The target is a bacterial resolvase HTH domain-containing protein: MTPQEAKTILDFLADGVNPETGEVLSGQNLYNQPRIIRALFLASSALEVRTRKEMKKKGLPANAGKPWSEEEDNRLLAAYDGGLPIPELAEAHGRTRSAISSRLVKFGRLEEDAAVSRRA

The starting design is a 70-residue minibinder: SEEDRQAFKNLIEPAIVLAEIYREEKAEGNERAARTFRRIAEVFASILSDLVRSIGEGEKELNYLLSLIN

The predicted pose of the binder on its target:
């Protein structure tokens, strides 16, 4: 289990929601106790802080590893079609150049060879 | 109870993650971060201990968690 998956589970539990089904937990569940709510919040906050530190340490941009929404996809494609180069797209989207190239390949804007062939 | 069994299933893996992060921070010499994760993992271990007593199972997983914390 990854730290992000652990945080998601803890956040659902803190909100009184079953993390597998999305159903609201009963009003007499374990997670309504103040001690447990506090533990869930502290754990979720600590996991978030550590994830941000790890991303900074690795030089990863803010949105690295986050799923792509339809809104972000449309923004990417419009900017690319408007002539914005991949380095500027990476900065604007808070993602790696590799992530931008891979997404553009998926939408048919870029050839797979161009996305894979890289020089340091 | 079935609620307690489900609570154990929901909490045990996140607790192990917190304890593993404690071990990583400790190994890197990040004392303040290590202390923070250890304290949180200890709270989860206490909660899980109560659940193990209630459901009569999960002692192996709890003992593994405790081994990471000490």
């Amino acid at each position: 289990m990854t730290p992000q998956e652990a945080k998601t589970i803890l956040d659902f539990l803190a909100d009184g929601v079953n993390p597998e089904t999305g159903e609201v937990l009963s009003g007499q569940n374990l997670y309504n106790q103040p001690r447990i709510i506090r533990a869930l919040f502290l754990a979720s906050s600590a996991l978030e802080v550590r994830t941000r530190k790890e991303m900074k340490k690795k030089g990863l941009p803010a949105n690295a590893g986050k799923p792509w929404s339809e809104e972000e996809d449309n923004r990417l494609l419009a900017a690319y079609d408007g002539g914005l180069p991949i380095p500027e797209l990476a900065e604007a989207h808070g993602r790696t150049r590799s992530a931008i190239s891979s997404r553009l390949v998926k939408f048919g804007r870029l050839e797979e060879d161009a996305a894979v062939s890289r020089r340091a | 109870s079935e609620e307690d069994r489900q609570a154990f299933k929901n909490l045990i893996e996140p607790a192990i993650v917190l304890a593993e992060i404690y071990r990583e921070e400790k190994a890197e010499g990040n004392e303040r971060a290590a202390r923070t994760f250890r304290r949180i993992a200890e709270v989860f271990a206490s909660i899980l201990s109560d659940l193990v007593r209630s459901i009569g199972e999960g002692e192996k997983e709890l003992n593994y968690l405790l081994s990471l914390i000490n």

The binder's first two helices lie against a largely helical face of the target. The site includes the target's N-terminus, a loop around Pro19, a nonpolar stretch from Ile36 to Leu47, and the basic residues Arg50, Lys53 and Lys57. All structures and outcomes here are computed, not measured.

## Variant 1

Problem: True or false: E13Y+F37E is predicted to make the design a weaker binder.

Solution: False; predicted binding barely shifts. Tyr13, in the binder's first helix, rests against target Met1 as glutamate did. In the second helix, Phe37 lay against target Ala46 and Arg50, whereas Glu37 only grazes Ala46. Binder Glu25 and Glu28 gain salt bridges to target Lys53, perhaps offsetting the lost packing. Neither replacement is kept.

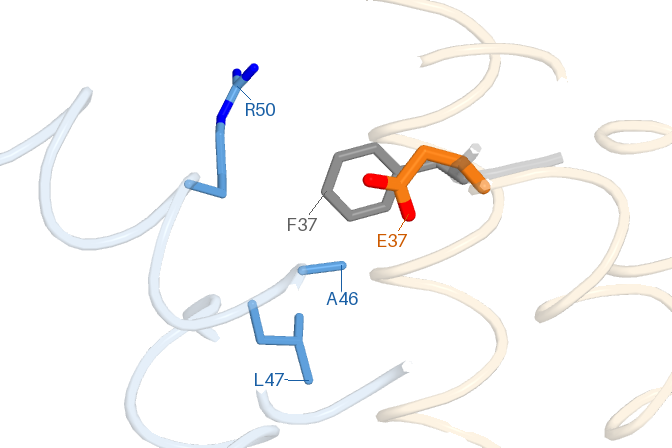
F37E near target Ala46, Leu47 and Arg50, with the old side chain gray, the new one orange and target residues blue. Only one of the repeated predictions is pictured each time, with dashes for its possible hydrogen bonds; the text counts only contacts that most of the models share.

## Variant 2

Problem: Does V17W sacrifice predicted binding strength?

Solution: Yes, predicted strength falls sharply. Val17, in the first helix, nestles among target Met1, Pro3 and Ala6. With tryptophan, the binder has no reliable placement, suggesting that the large indole ring overfills this space. Valine stays.

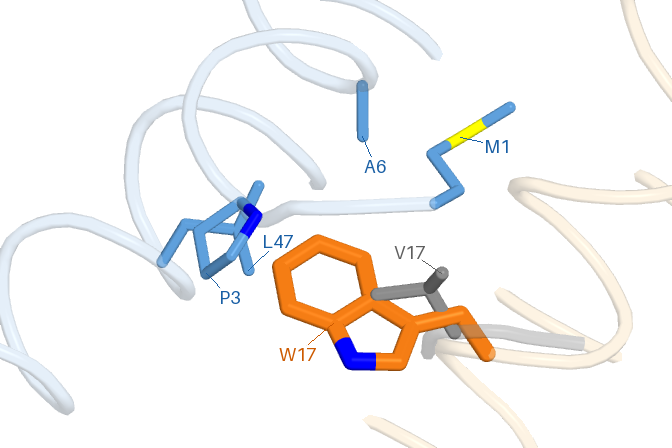
V17W beside target Met1, Pro3, Ala6 and Leu47.

## Variant 3

Problem: Comment on whether L18H favors or disfavors predicted binding.

Solution: It is predicted to disfavor binding. Leu18, in the first helix, meets target Ala43 and Leu47, while the histidine variant's position is uncertain. A polar ring probably suits these nonpolar neighbors less well, and leucine is retained.

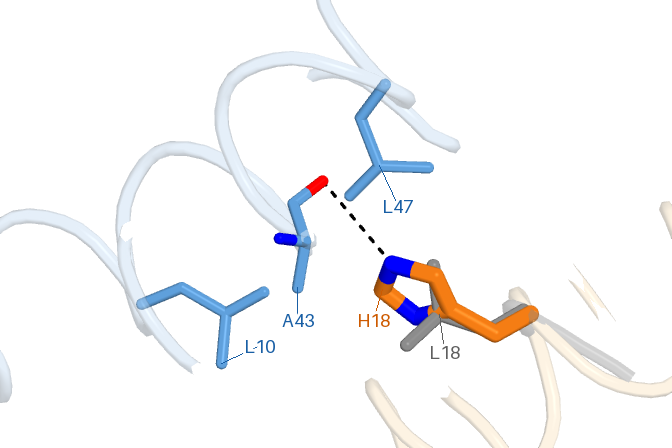
L18H with target Leu10, Ala43 and Leu47.

## Variant 4

Problem: Would swapping the best design so far for the E24L variant improve our hit?

Solution: No, the prediction is a large setback. Glu24, late in the first helix, forms a salt bridge with target Arg50 but also sits near the like-charged target Glu54. Leucine can neither attract nor repel them, and the complex becomes ill-defined. The salt bridge apparently outweighs the repulsion, and glutamate remains.

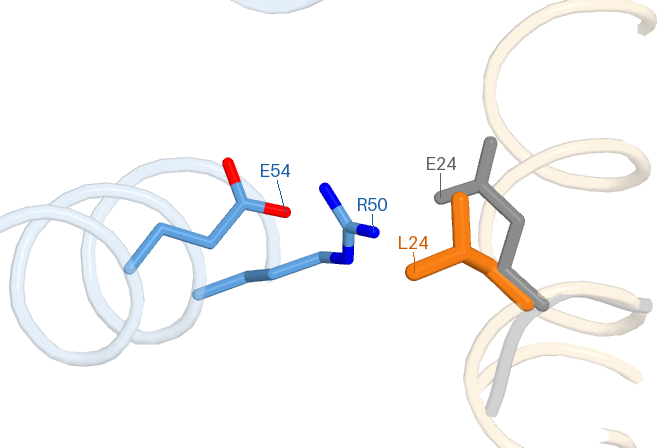
E24L, overlaid on the earlier design's pose, near target Arg50 and Glu54.

## Variant 5

Problem: Is the I40M variant predicted to bind less well than the best design so far?

Solution: No, comparable binding is predicted. In the second helix, Ile40 and Met40 both contact target Leu42 and Ala43. This patch seems to accept either a branched or a flexible hydrophobic side chain. With nothing gained, isoleucine stays.

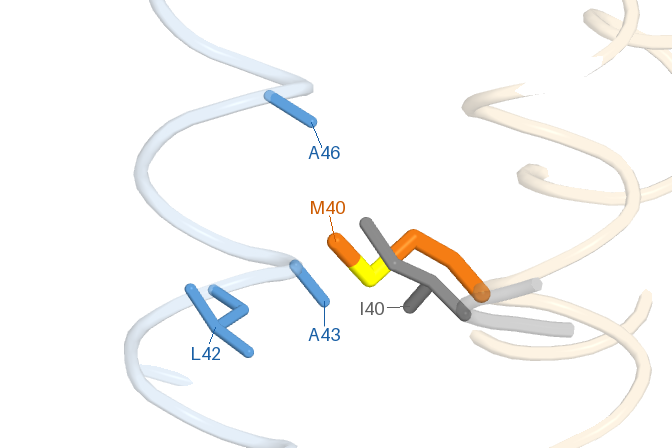
I40M against target Leu42, Ala43 and Ala46.

## Variant 6

Problem: Rate I21K as positive, negative or null for predicted affinity.

Solution: Strongly negative, by prediction. Ile21, in the first helix, sits against target Pro3 and Arg50. The lysine variant cannot be placed with confidence, plausibly because it trades hydrophobic packing for a positive charge beside the arginine. It is dropped.

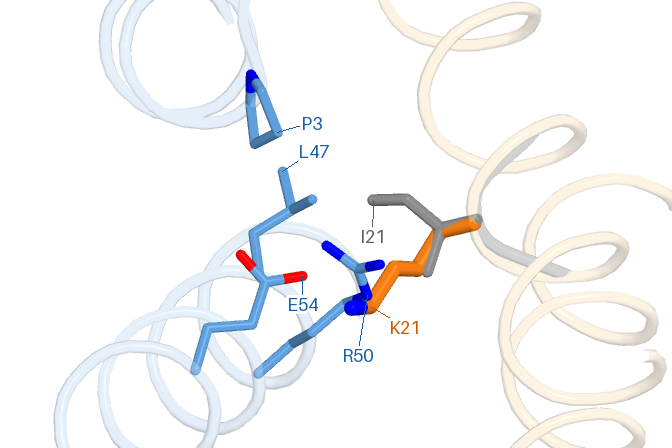
I21K, overlaid on the earlier design's pose, among target Pro3, Leu47, Arg50 and Glu54.

## Variant 7

Problem: True or false: L18K is predicted to make the design a weaker binder.

Solution: True, it is predicted to be much weaker. Binder Leu18's contacts with target Ala43 and Leu47 give way to an uncertain arrangement. Burying a charge against hydrocarbon is costly, which may explain why lysine fares worse than histidine. Leucine stays.

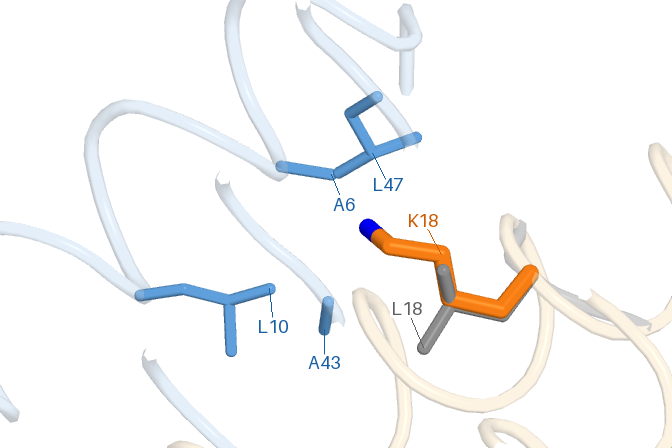
L18K, overlaid on the earlier design's pose, near target Ala6, Leu10, Ala43 and Leu47.

## Variant 8

Problem: Does I21Y sacrifice predicted binding strength?

Solution: No, predicted strength improves. Binder Tyr21 keeps isoleucine's contacts with target Pro3 and Arg50 and also reaches Leu47, so its broad, uncharged ring may cover more nonpolar surface. Target Arg50 additionally gains packing from binder Glu25 and a salt bridge from binder Glu28. This becomes the best design so far.

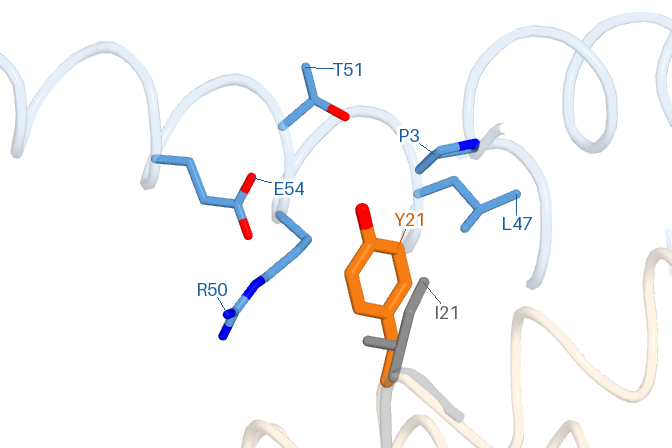
I21Y with target Pro3, Leu47, Arg50, Thr51 and Glu54.

## Variant 9

Problem: Comment on whether A7L favors or disfavors predicted binding.

Solution: It strongly disfavors predicted binding. Ala7, early in the first helix, just brushes target Leu30 and Tyr31. Leucine would seem a chemical match for them, yet no dependable complex emerges, so there is probably too little room. Alanine is kept.

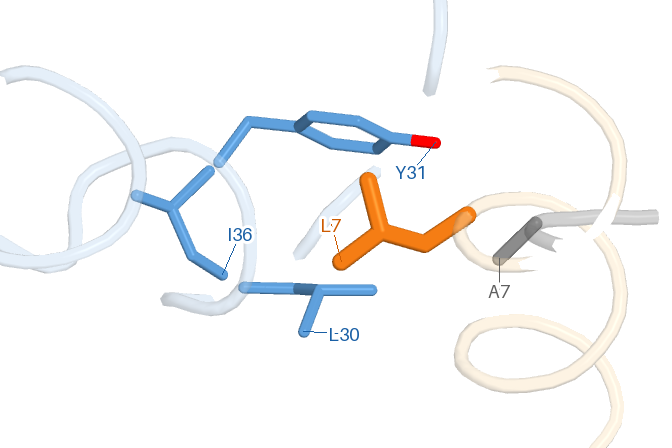
A7L facing target Leu30, Tyr31 and Ile36.

## Variant 10

Problem: Would swapping the best design so far for the P14R variant improve our hit?

Solution: No, a major setback is predicted. Pro14, in the first helix, tucks among target Met1, Ala6, Ile9 and Leu10. Arginine leaves the binding mode unresolved, likely because it is too long and too polar for this hydrophobic hollow. Proline remains.

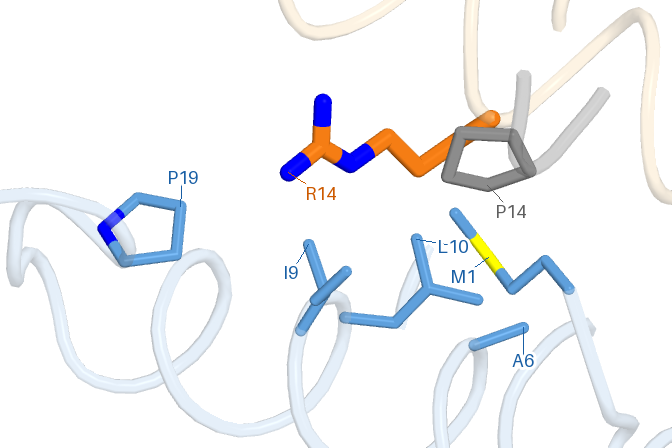
P14R among target Met1, Ala6, Ile9, Leu10 and Pro19.

## Variant 11

Problem: Is the L18S variant predicted to bind less well than the best design so far?

Solution: Yes, far weaker binding is predicted. Serine lacks the hydrocarbon that binder Leu18 presents to target Ala43 and Leu47, and the binder's placement is again doubtful. Polar side chains of very different sizes all lose here, pointing to a need for hydrophobicity. Leucine stays.

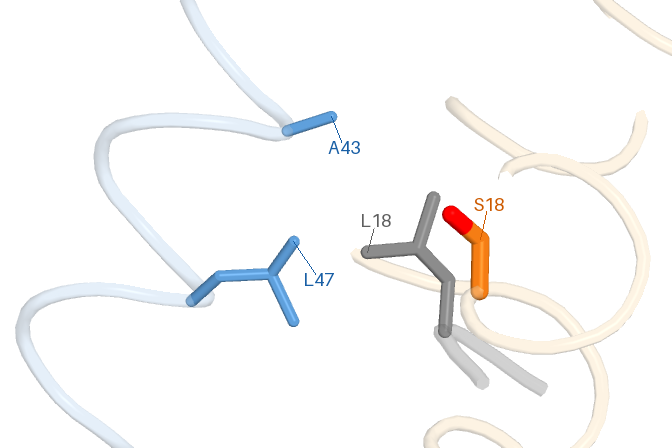
L18S opposite target Ala43 and Leu47.

## Variant 12

Problem: Rate E28D as positive, negative or null for predicted affinity.

Solution: Strongly negative in the prediction. Glu28, at the end of the first helix, forms salt bridges with target Arg50 and Lys57. Aspartate has the same charge but is one carbon shorter and makes no lasting target contact, so reach appears to matter. Binder Glu25 and Leu51 also lose packing, although binder Val43 gains some on target Ala39. Glutamate is retained.

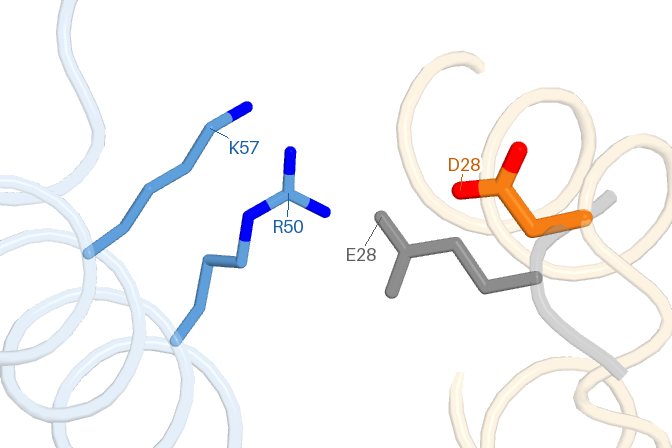
E28D near target Arg50 and Lys57.

## Variant 13

Problem: True or false: E13L is predicted to make the design a weaker binder.

Solution: True, predicted binding weakens. Binder Leu13 leans on target Met1 just as Glu13 does, so the contacts do not explain the loss. A more hydrophobic residue beside methionine is no automatic gain, and glutamate stays.

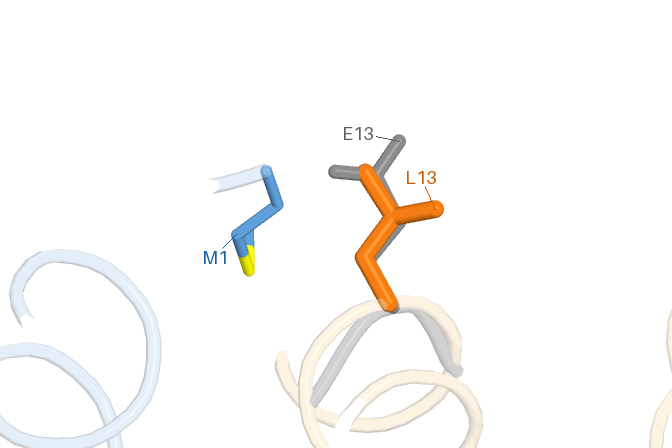
E13L next to target Met1.

## Variant 14

Problem: Does Q6S sacrifice predicted binding strength?

Solution: Yes, a great deal of predicted strength is lost. Gln6, near the start of the first helix, lightly touches target Glu20 and Tyr31, while serine skims only Tyr31. So small a contact change hardly accounts for the drop. Serine's lower helix propensity might contribute. Glutamine is kept.

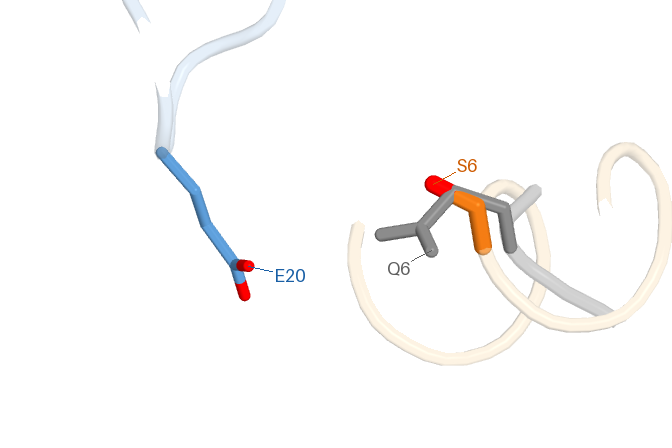
Q6S near target Glu20.

## Variant 15

Problem: Comment on whether N10F+F37Y favors or disfavors predicted binding.

Solution: The pair is predicted to favor binding. Asn10, in the first helix, contacted target Leu13 and Pro19 and hydrogen-bonded to target Tyr31. Phe10 gives up that bond but spreads over target Leu13, Asn18, Pro19 and Glu20, while binder Lys9 gains a salt bridge to Glu20. Binder Tyr37 keeps phenylalanine's packing on target Ala46 but not on Arg50, and binder Val17 and Leu18 lose some packing too. Wider coverage of the loop could explain the gain, but neither replacement is tested alone. Both are carried forward.

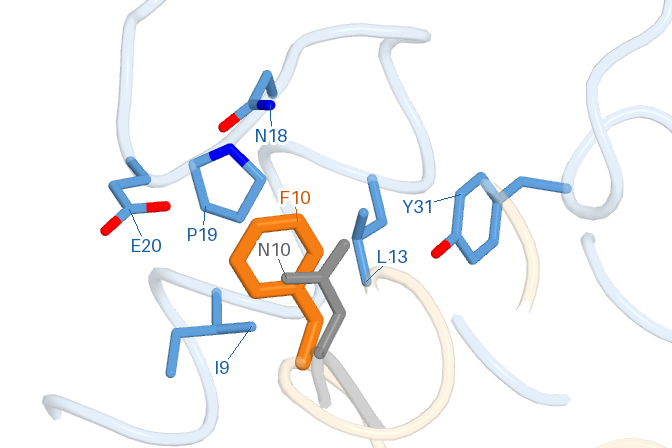
N10F with target Leu13, Asn18, Pro19, Glu20 and Tyr31.

## Variant 16

Problem: Would swapping the best design so far for the V43I variant improve our hit?

Solution: Yes, an improvement is predicted. Val43, in the second helix, rests on target Ala39, whereas isoleucine makes only glancing contact with target Arg35, Ala39 and Leu42. These contacts offer no clear explanation, though isoleucine's extra carbon may shield a little more surface. V43I is adopted.

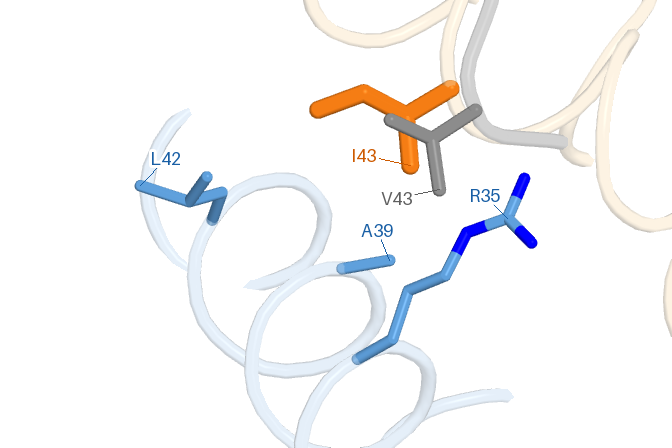
V43I beside target Arg35, Ala39 and Leu42.

## Variant 17

Problem: Is the Y21I variant predicted to bind less well than the best design so far?

Solution: No, better binding is predicted. Restoring binder Ile21 gives up the contact with target Leu47 but keeps Pro3 and Arg50. Meanwhile, binder Val17 regains target Ala6, binder Glu28 pairs with target Lys53, and binder Tyr37 hydrogen-bonds to the backbone of target Ala46. Since tyrosine won here earlier, the preference seems to depend on the replacements made since, which may let the smaller residue seat the binder better. Isoleucine is carried forward.

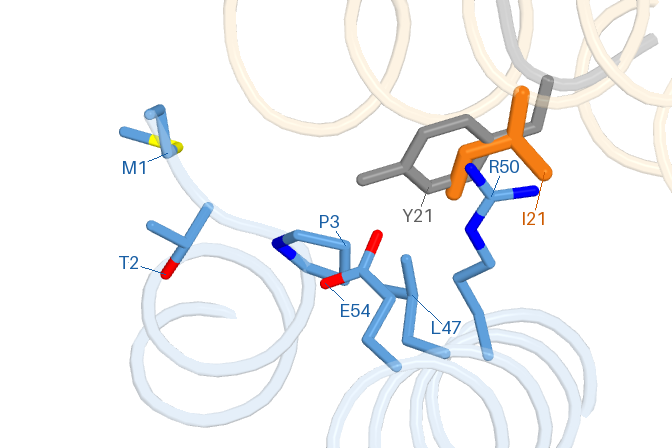
Y21I with target Pro3, Leu47, Arg50 and Glu54.

## Variant 18

Problem: Rate E24K+I43V as positive, negative or null for predicted affinity.

Solution: Strongly negative, according to the prediction. Binder Lys24 turns the salt bridge with target Arg50 into a meeting of like charges. Binder Val43 grazes target Arg35 and Ala39 where isoleucine grazed Ala39 and Leu42, and binder Ala7 loses its packing on target Tyr31. Repulsion is a likely cause, consistent with E24L, but the pair also undoes an earlier gain, so the blame cannot be divided. Neither is kept.

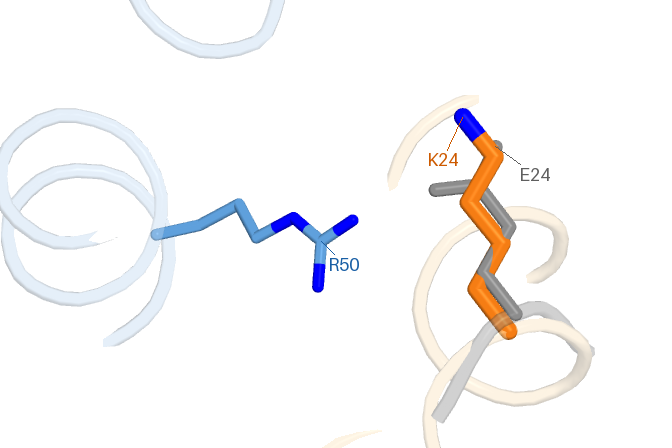
E24K facing target Arg50.

## The final design

The best design overall is variant 17, which carries N10F+F37Y+V43I: SEEDRQAFKFLIEPAIVLAEIYREEKAEGNERAARTYRRIAEIFASILSDLVRSIGEGEKELNYLLSLIN

It is predicted to bind far better than the starting design, with a confidently modelled interface.

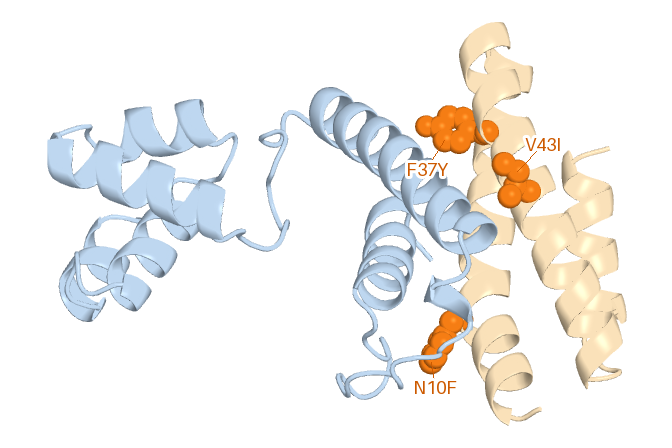
The whole final complex, with the target pale blue, the binder pale orange and side chains that differ from the start as orange spheres.

The predictions favor a snug nonpolar strip along the binder's first helix: small Ala7 against target Leu30 and Tyr31, compact Pro14 and Val17 by the target's N-terminus, and Leu18 on target Leu47. Binder position 21 suits an uncharged residue that packs on target Pro3 and Arg50, with isoleucine preferred in the final setting. Binder Phe10 and Tyr37 are favored as a pair, covering the target's Pro19 loop and Ala46.

On the second helix, the predictions prefer isoleucine to valine at position 43 and accept isoleucine or methionine at 40. Binder Phe44 and Ile47 add hydrophobic packing and binder Asp50 pairs with target Arg35, though none of these is varied.

The target's Arg50 and Lys53 favor acidic partners with enough reach, supplied by binder Glu24, Glu25 and Glu28. The predictions argue against bulk at binder positions 7, 14 and 17, polar residues at 18, positive charge near target Arg50, and removing or shortening the acids at 24 and 28. They also favor keeping binder Gln6 and Glu13, for reasons the contacts leave unclear.